Recognizing an acidic pocket flanked by tryptophans: a minibinder against a reverse transcriptase-like protein

A binder for this site must satisfy two kinds of chemistry at once. The target, a reverse transcriptase-like protein, presents a cluster of acidic side chains that repels negative charge and invites positive charge. Around it lie two exposed tryptophans, which offer broad aromatic surfaces, and several lysines and an arginine, which favor acids. A side chain that suits one patch may therefore be wrong a few ångströms away. What follows is a predicted change in binding for each variant, computed from modelled structures; nothing here was measured.

Target sequence: MSRRLIVEADGGSRGNPGIAAGGAVVIHPESGLVLTELGVYVGIATNNVAEYRGMIAGLGAAYERDPEASVHVRMDSKLVVEQMSGRWKVKHPDMQVLAREAMTLIAGRDVTFEWVPRSSNSRADAAANESMDSRQSFRRDLDGGRA

The starting minibinder has 75 residues, and its helices 1 and 3 face the target.

Starting binder sequence: QDFPPDQLLSDEEVYQAMERLRADLKAGRITPAQAEARFEAILARFEGGVPRGSKLFWDFYDFFQYLLDDFLDSQ

In silico complex, binder last:
Amino acid sequence: MSRRLIVEADGGSRGNPGIAAGGAVVIHPESGLVLTELGVYVGIATNNVAEYRGMIAGLGAAYERDPEASVHVRMDSKLVVEQMSGRWKVKHPDMQVLAREAMTLIAGRDVTFEWVPRSSNSRADAAANESMDSRQSFRRDLDGGRA
Amino acid sequence: QDFPPDQLLSDEEVYQAMERLRADLKAGRITPAQAEARFEAILARFEGGVPRGSKLFWDFYDFFQYLLDDFLDSQ
């Protein structure tokens, strides 16, 4: 039986471009427990690059836990959600590369994307900010790494 | 404007207002310059404010820029 996981993802840039990082959390939907917390330091990049990197890292962590998972992705970027849902084209070359990476990762898998307001995405936002502040990527498994 | 002029807007309402801005732009009811002015007016009404240079500002700005670029490409 496939397992359901939630990924909350975010990214930020202190500039645009500027110091940038993605952030993500992997959540067990039944219990609401945060299983994994991730920060992905990107260096100097745009806000959108950071958001895609956070999303890709969160998806990667979810599939590491369960390669057969059904994943629901929550993000507060309407642009990224529309693009990953296939409703909007990805026009910028830098974003086309990242969108292709994400689509390759999820190919043949059950993934859905939902826009959420910023107030409902605070954990992913905090992870991105932590990575920008430290200028380092990090990963914390909050359940001891259990699937 | 899609909402009463004195109403502060939530995140969702800002995006709804921008979707309607997109529709007006595509229908020829407003120009690109008018769309830019409406975008600024929409941001000014967000509850809690939108500091220039913040992540929130860039999320809204990037969304608006996509709408504008998509319109211009279709001309």

In the starting model, binder Lys55 formed salt bridges with the target's acidic cluster, Asp10, Glu51 and Asp76. Binder Tyr15, Phe63 and Tyr66 covered the target surface around Lys78, Leu79 and Trp88, while binder Asp11 and Glu12 lay against target Trp115. All mutations below are in the binder. Each variant was compared with the parent sequence, the best design up to that point, and replaced it only if its predicted binding was better.

The first variant carried p.Glu19Asp, in helix 1. Its predicted effect was neutral, and the parent sequence was kept. Glu19 had only grazed target Trp88, and the shorter Asp19 made no lasting contact with the target. Little was there to lose, which probably explains the result.

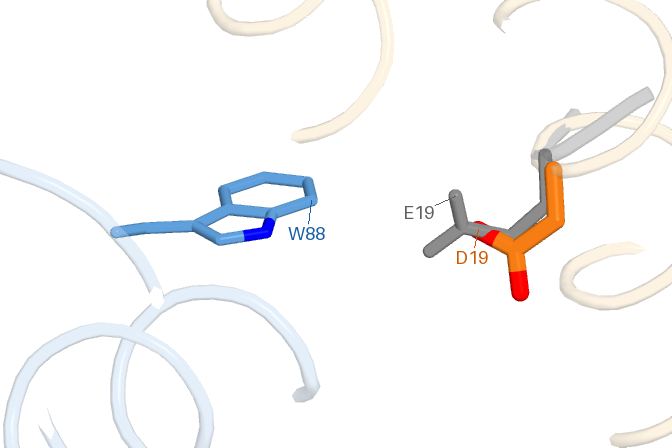
Close-up of p.Glu19Asp near target Trp88, with the old side chain gray, the new one orange and the target blue. Only one of the repeated predictions is pictured each time, with dashes for its possible hydrogen bonds; a bond that most other predictions lack is treated as absent in the text.

The next variant was p.Asp11Met, also in helix 1. It was predicted to weaken binding, so the parent sequence stood. Asp11 had rested against target Trp115 and Pro117 and hydrogen-bonded to the backbone of target Arg118; Met11 could not be placed reliably. Methionine has no charge and no comparable hydrogen-bonding group, a likely reason for the loss.

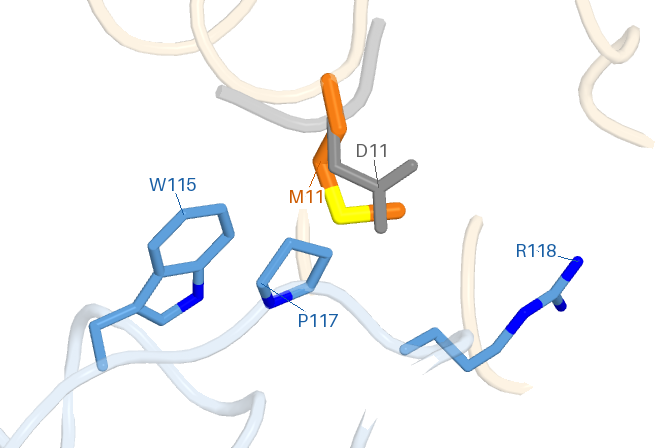
Close-up of p.Asp11Met with target Trp115, Pro117 and Arg118.

Two aromatic positions changed together in p.Tyr15Leu/p.Phe63Tyr, one in each target-facing helix. The predicted effect was strongly negative, and neither mutation was kept. Tyr15 had covered target Lys78 and Trp115, and Phe63 had covered target Lys78, Leu79 and Trp88. Neither replacement had a dependable position in the model, and the pair alone could not show which mutation did the harm.

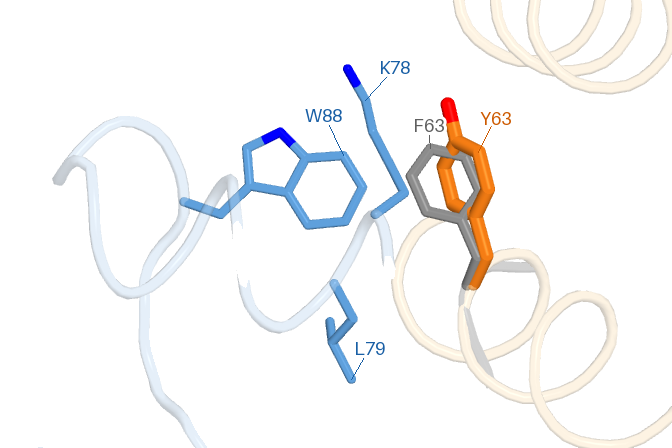
Close-up of p.Phe63Tyr with target Lys78, Leu79 and Trp88.

In helix 3, p.Leu56Lys put a positive charge beside target Arg118. Binding was predicted to weaken, and the parent sequence remained. Lys56 still lay against Arg118, as Leu56 had, but binder Asp11 lost its hydrogen bond to that residue's backbone. Repulsion between two positive side chains may have contributed.

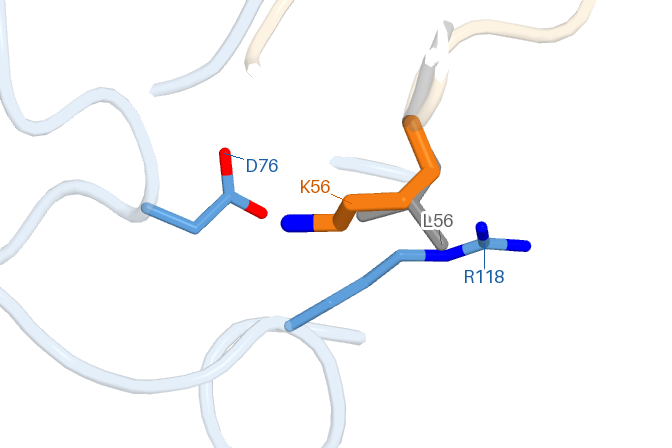
Close-up of p.Leu56Lys with target Asp76 and Arg118.

The variant p.Glu19Asn/p.Trp58Arg paired a helix 1 position with one in helix 3. It, too, was predicted to weaken binding and was not carried forward. Trp58 had covered target Gly15, Asn16 and Asn47, whereas Glu19 had made only slight contact with Trp88. Neither new side chain was placed with confidence. Loss of the large aromatic surface at position 58 is a plausible cause, though the two mutations were not separated.

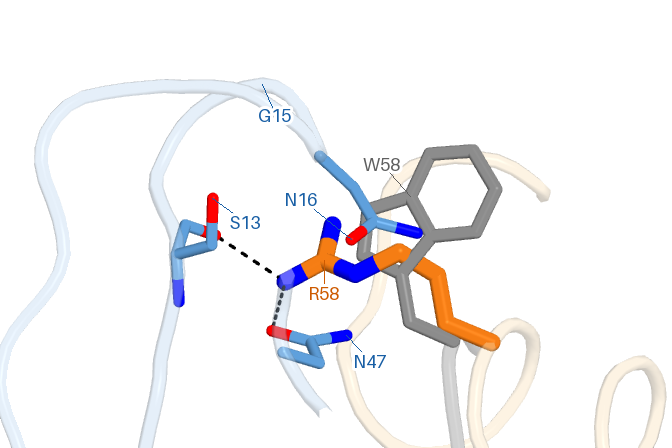
Close-up of p.Trp58Arg with target Ser13, Gly15, Asn16 and Asn47.

Four mutations came together in p.Asp11Phe/p.Leu56Phe/p.Asp62Ala/p.Phe63Leu. This variant was predicted to bind far more weakly, and the parent sequence was unchanged. The original residues had contacted target Trp115, Pro117 and Arg118 (Asp11), Arg118 (Leu56), Asn48 through a hydrogen bond (Asp62), and Lys78, Leu79 and Trp88 (Phe63). None of the replacements held a reliable position. Two acids were lost at once, which may have mattered, but the blame cannot be divided.

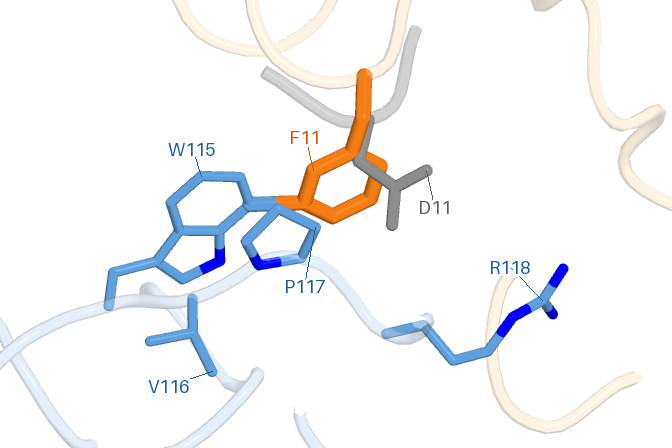
Close-up of p.Asp11Phe with target Trp115, Val116, Pro117 and Arg118.

With p.Arg22Glu, a charge in helix 1 was reversed. Predicted binding was essentially unchanged, and the parent sequence was retained. Arg22 had lain against target Trp88, while Glu22 had no stable partner, and binder Phe63 also lost its contact with target Leu79. The contacts alone would suggest some cost, so they do not explain the neutral result.

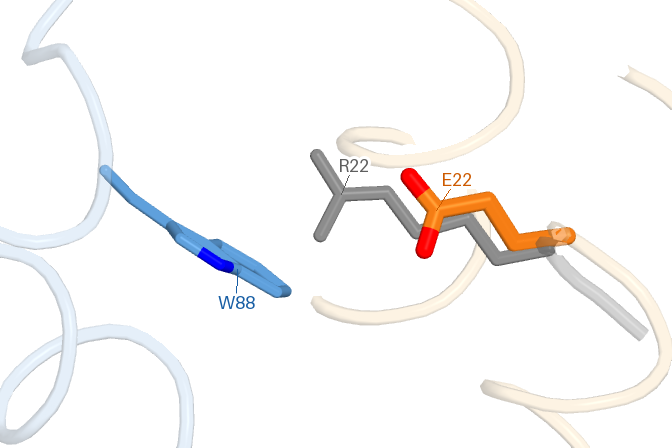
Close-up of p.Arg22Glu with target Trp88.

At helix 3, p.Tyr66Met exchanged a polar aromatic side chain for a flexible, nonpolar one. The predicted effect was negative, and Tyr66 stayed. Met66 kept the contacts with target Leu79 and Trp88 but lost the one with Lys91 and the hydrogen bond to the backbone of Lys89. The missing polar group is a reasonable explanation.

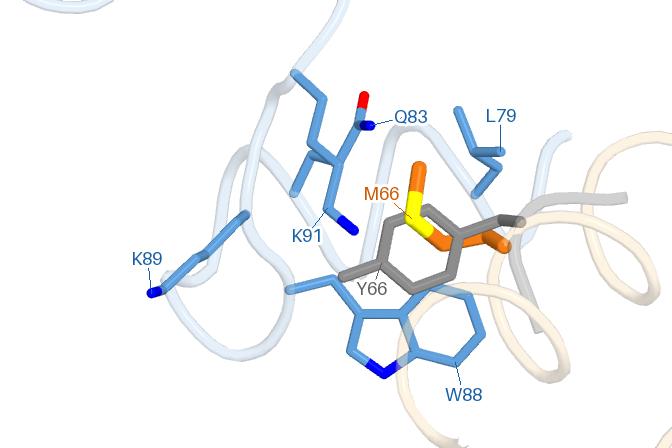
Close-up of p.Tyr66Met with target Leu79, Gln83, Trp88, Lys89 and Lys91.

Next came p.Asp11Glu/p.Phe63Tyr, a longer acid in helix 1 and an added hydroxyl in helix 3. This variant was predicted to strengthen binding greatly, and it became the parent sequence. Glu11 kept all of Asp11's contacts and added a salt bridge with target Arg118; Tyr63 kept Lys78 and Trp88 but not Leu79. Elsewhere, binder Asp59 exchanged a hydrogen bond with target Asn47 for a salt bridge with Arg118. Glutamate's extra reach may have helped, but the two mutations were never tested apart.

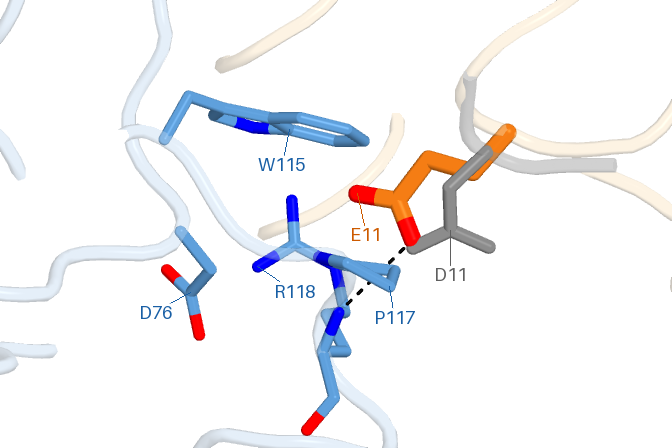
Close-up of p.Asp11Glu with target Asp76, Trp115, Pro117 and Arg118.

Position 15 was revisited with p.Tyr15Gln alone. Predicted binding fell sharply, and the mutation was rejected. The contacts of Tyr15 with target Lys78 and Trp115 had no dependable replacement. Glutamine is polar but lacks an aromatic ring, which probably matters beside a tryptophan.

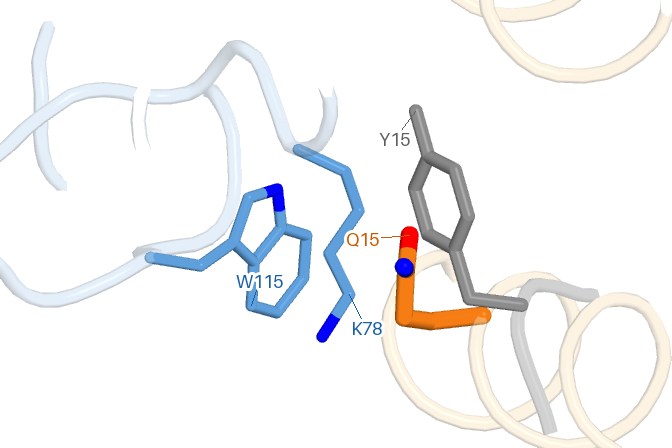
Close-up of p.Tyr15Gln with target Lys78 and Trp115.

The variant p.Arg29Lys lay in a loop. It was predicted to bind about as well as the parent sequence, which was kept. Neither side chain touched the target steadily, and the positive charge was conserved, so a neutral effect is unsurprising.

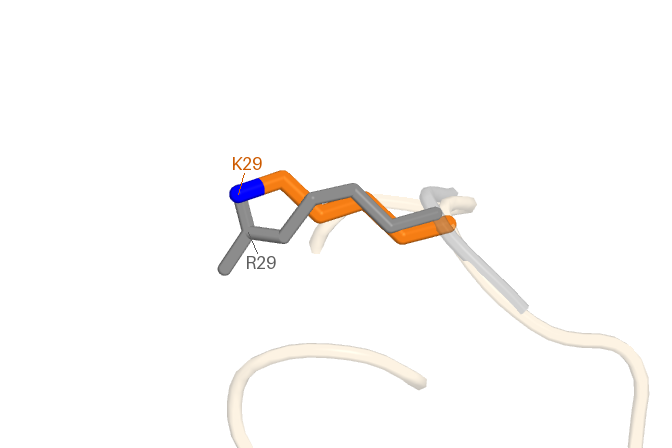
Close-up of p.Arg29Lys, where no target residue is near enough to be drawn.

Position 66 changed again in p.Tyr66Gln. This time binding was predicted to strengthen, and Gln66 entered the parent sequence. It kept the contacts with target Leu79 and Trp88 and the hydrogen bond to the backbone of Lys89, and added one to target Gln83. Contact with Lys91 was lost, as was that between binder Leu67 and Trp88. Retained polarity probably distinguishes glutamine from methionine here.

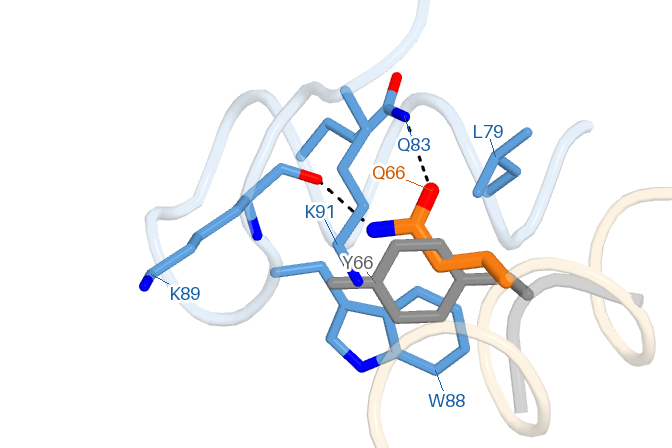
Close-up of p.Tyr66Gln with target Leu79, Gln83, Trp88, Lys89 and Lys91.

In this new background, p.Glu19Asp was made once more. The predicted effect was again neutral, and Glu19 remained. Asp19 lost the marginal contact with target Trp88, although binder Leu67 regained its own. Position 19 appears to lie too far out to matter much.

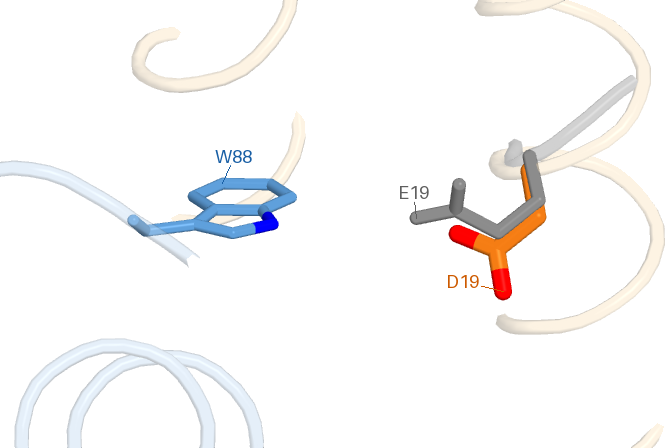
Close-up of p.Glu19Asp in the updated parent sequence, with target Trp88.

The variant p.Glu12Val/p.Leu56Asp/p.Asp70Asn/p.Asp73Trp altered both helices. It was predicted to weaken binding severely and was set aside. Val12 still touched target Trp115, and Asp56 formed a salt bridge with Arg118. Asn70 hydrogen-bonded to the backbone of Lys89 and Trp73 covered Lys91, but both earlier salt bridges with Lys91 were gone. Losing those charge pairs may have hurt, yet the contacts do not account for so large a drop.

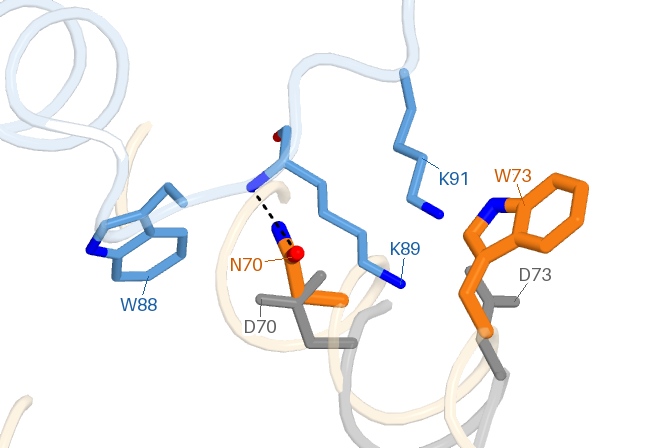
Close-up of p.Asp70Asn/p.Asp73Trp with target Trp88, Lys89 and Lys91.

Acids were again altered in p.Glu11Met/p.Glu12Met/p.Asp69Glu/p.Asp73Tyr. The predicted effect was strongly negative, and the parent sequence was preserved. Glu11 had paired with target Arg118, Glu12 had lain on Trp115, and Asp73 had paired with Lys91; Asp69 had been marginal. No new side chain was positioned reliably. The loss of three negative charges facing a partly basic surface is a likely factor, without singling out one mutation.

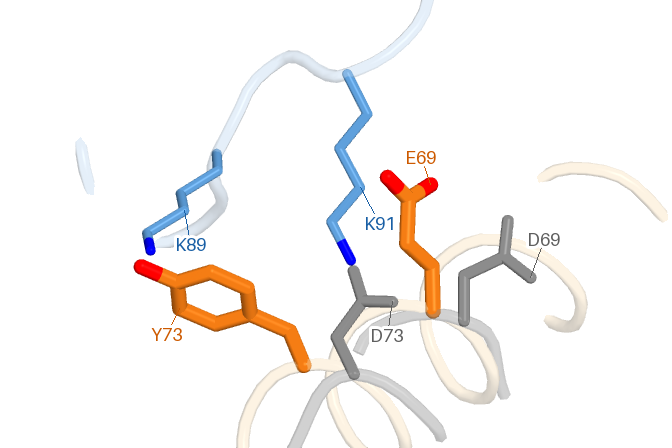
Close-up of p.Asp69Glu/p.Asp73Tyr, the variant laid onto the earlier design's pose, with target Lys89 and Lys91.

Another four-part variant was p.Glu12Pro/p.Asp59Glu/p.Tyr63Glu/p.Leu67Phe. Binding was predicted to weaken greatly, and none of it was kept. Tyr63 had covered target Lys78 and Trp88, and Asp59 had paired with Arg118 while sitting near the acids Glu51 and Asp76. All four replacements lacked a trustworthy placement. Proline tends to disrupt helices, so p.Glu12Pro is one suspect among several.

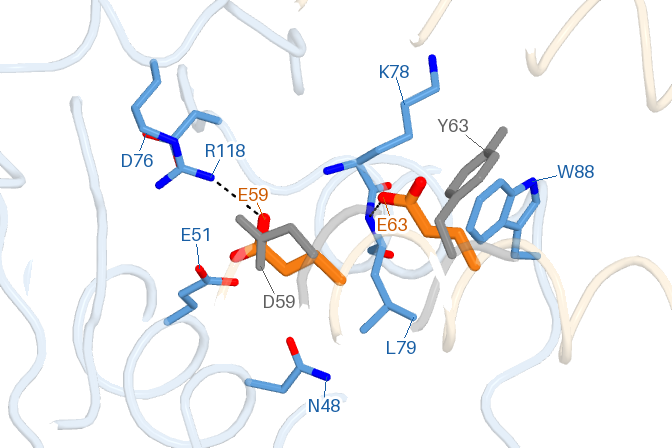
Close-up of p.Asp59Glu/p.Tyr63Glu with target Asn48, Glu51, Asp76, Lys78, Leu79, Trp88 and Arg118.

The variant p.Leu25Met/p.Ala41Glu/p.Phe57Trp/p.Leu67Val drew on all three helices. It was predicted to strengthen binding and became the parent sequence. Only position 67 touched the target: Val67 lay more firmly on Trp88 than Leu67 had. Binder Tyr63 regained Leu79 and gained a hydrogen bond to Trp88, while Gln66 lost its bond to the Lys89 backbone and Asp59 its salt bridge with Arg118. The gain around Trp88 may be responsible, but no single mutation can be credited.

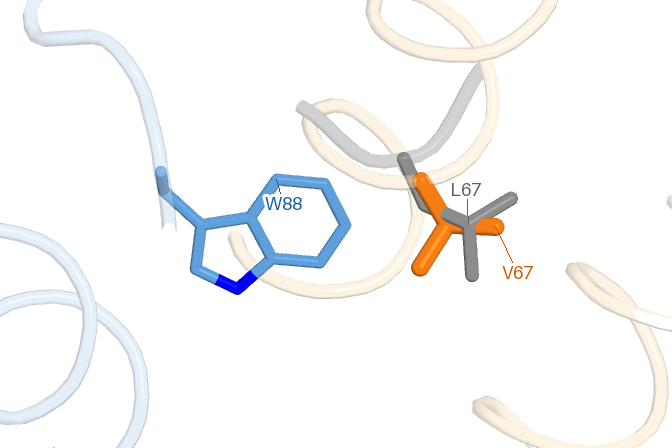
Close-up of p.Leu67Val with target Trp88.

Finally for the acidic pocket, p.Lys55Tyr replaced a positive side chain with a neutral aromatic one. The predicted effect was strongly negative, and Lys55 was retained. Tyr55 lay against target Gly12 and Ser13, but the salt bridges with Asp10, Glu51 and Asp76 disappeared. The loss of positive charge amid three acids is the likeliest reason.

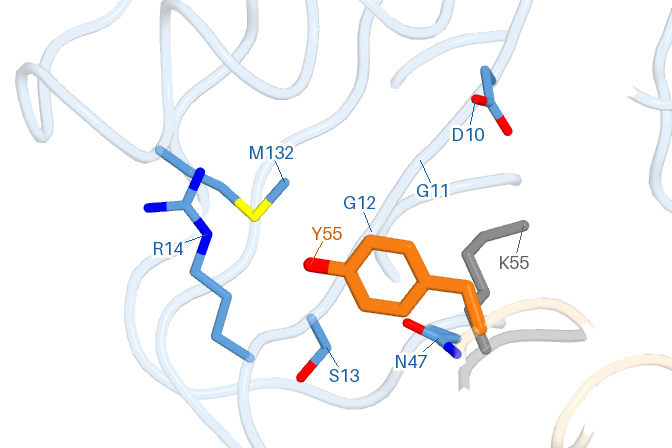
Close-up of p.Lys55Tyr with target Asp10, Gly11, Gly12, Ser13, Arg14, Asn47 and Met132.

The best design overall was therefore the parent sequence that retained Lys55. It differed from the starting binder by p.Asp11Glu/p.Leu25Met/p.Ala41Glu/p.Phe57Trp/p.Phe63Tyr/p.Tyr66Gln/p.Leu67Val, and its predicted binding was far stronger.

Final binder sequence: QDFPPDQLLSEEEVYQAMERLRADMKAGRITPAQAEARFEEILARFEGGVPRGSKLWWDFYDYFQQVLDDFLDSQ

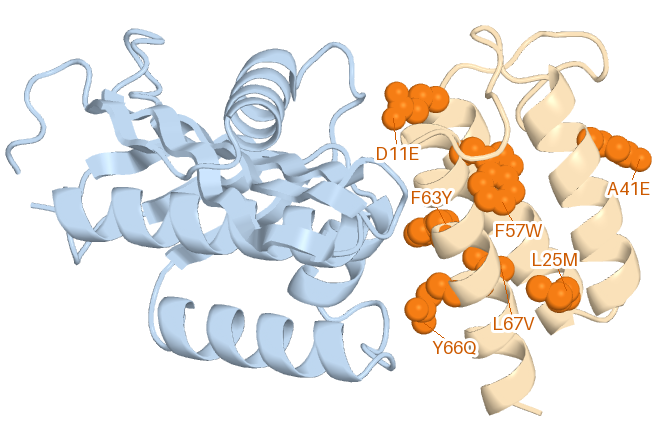
The whole final complex, target pale blue and binder pale orange, with side chains that differ from the start shown as orange spheres.

For this target, the predictions favored a lysine at binder position 55, set among Asp10, Glu51 and Asp76, and a tyrosine at position 15, against Lys78 and Trp115. Each suffered a large predicted loss when replaced singly. Position 11 favored an acid near Trp115 and Arg118: methionine alone was worse, and glutamate arrived in a much improved pair. At position 66, glutamine was favored over tyrosine, and tyrosine over methionine, which points to a side chain that can both cover Trp88 and hydrogen-bond. Leucine at position 56 was preferred to lysine beside Arg118.

Other lessons are less certain. Tyr63 and Val67 belong to the best design, but each came with other mutations. Trp58 and the acids at 12, 62, 70 and 73 were changed only in combinations that fared worse, so keeping them is prudent rather than proven. Positions 19, 22 and 29 tolerated the single changes tried. What the predictions advise against is removing the positive charge from the acidic pocket, adding one beside Arg118, or giving up the aromatic ring at position 15.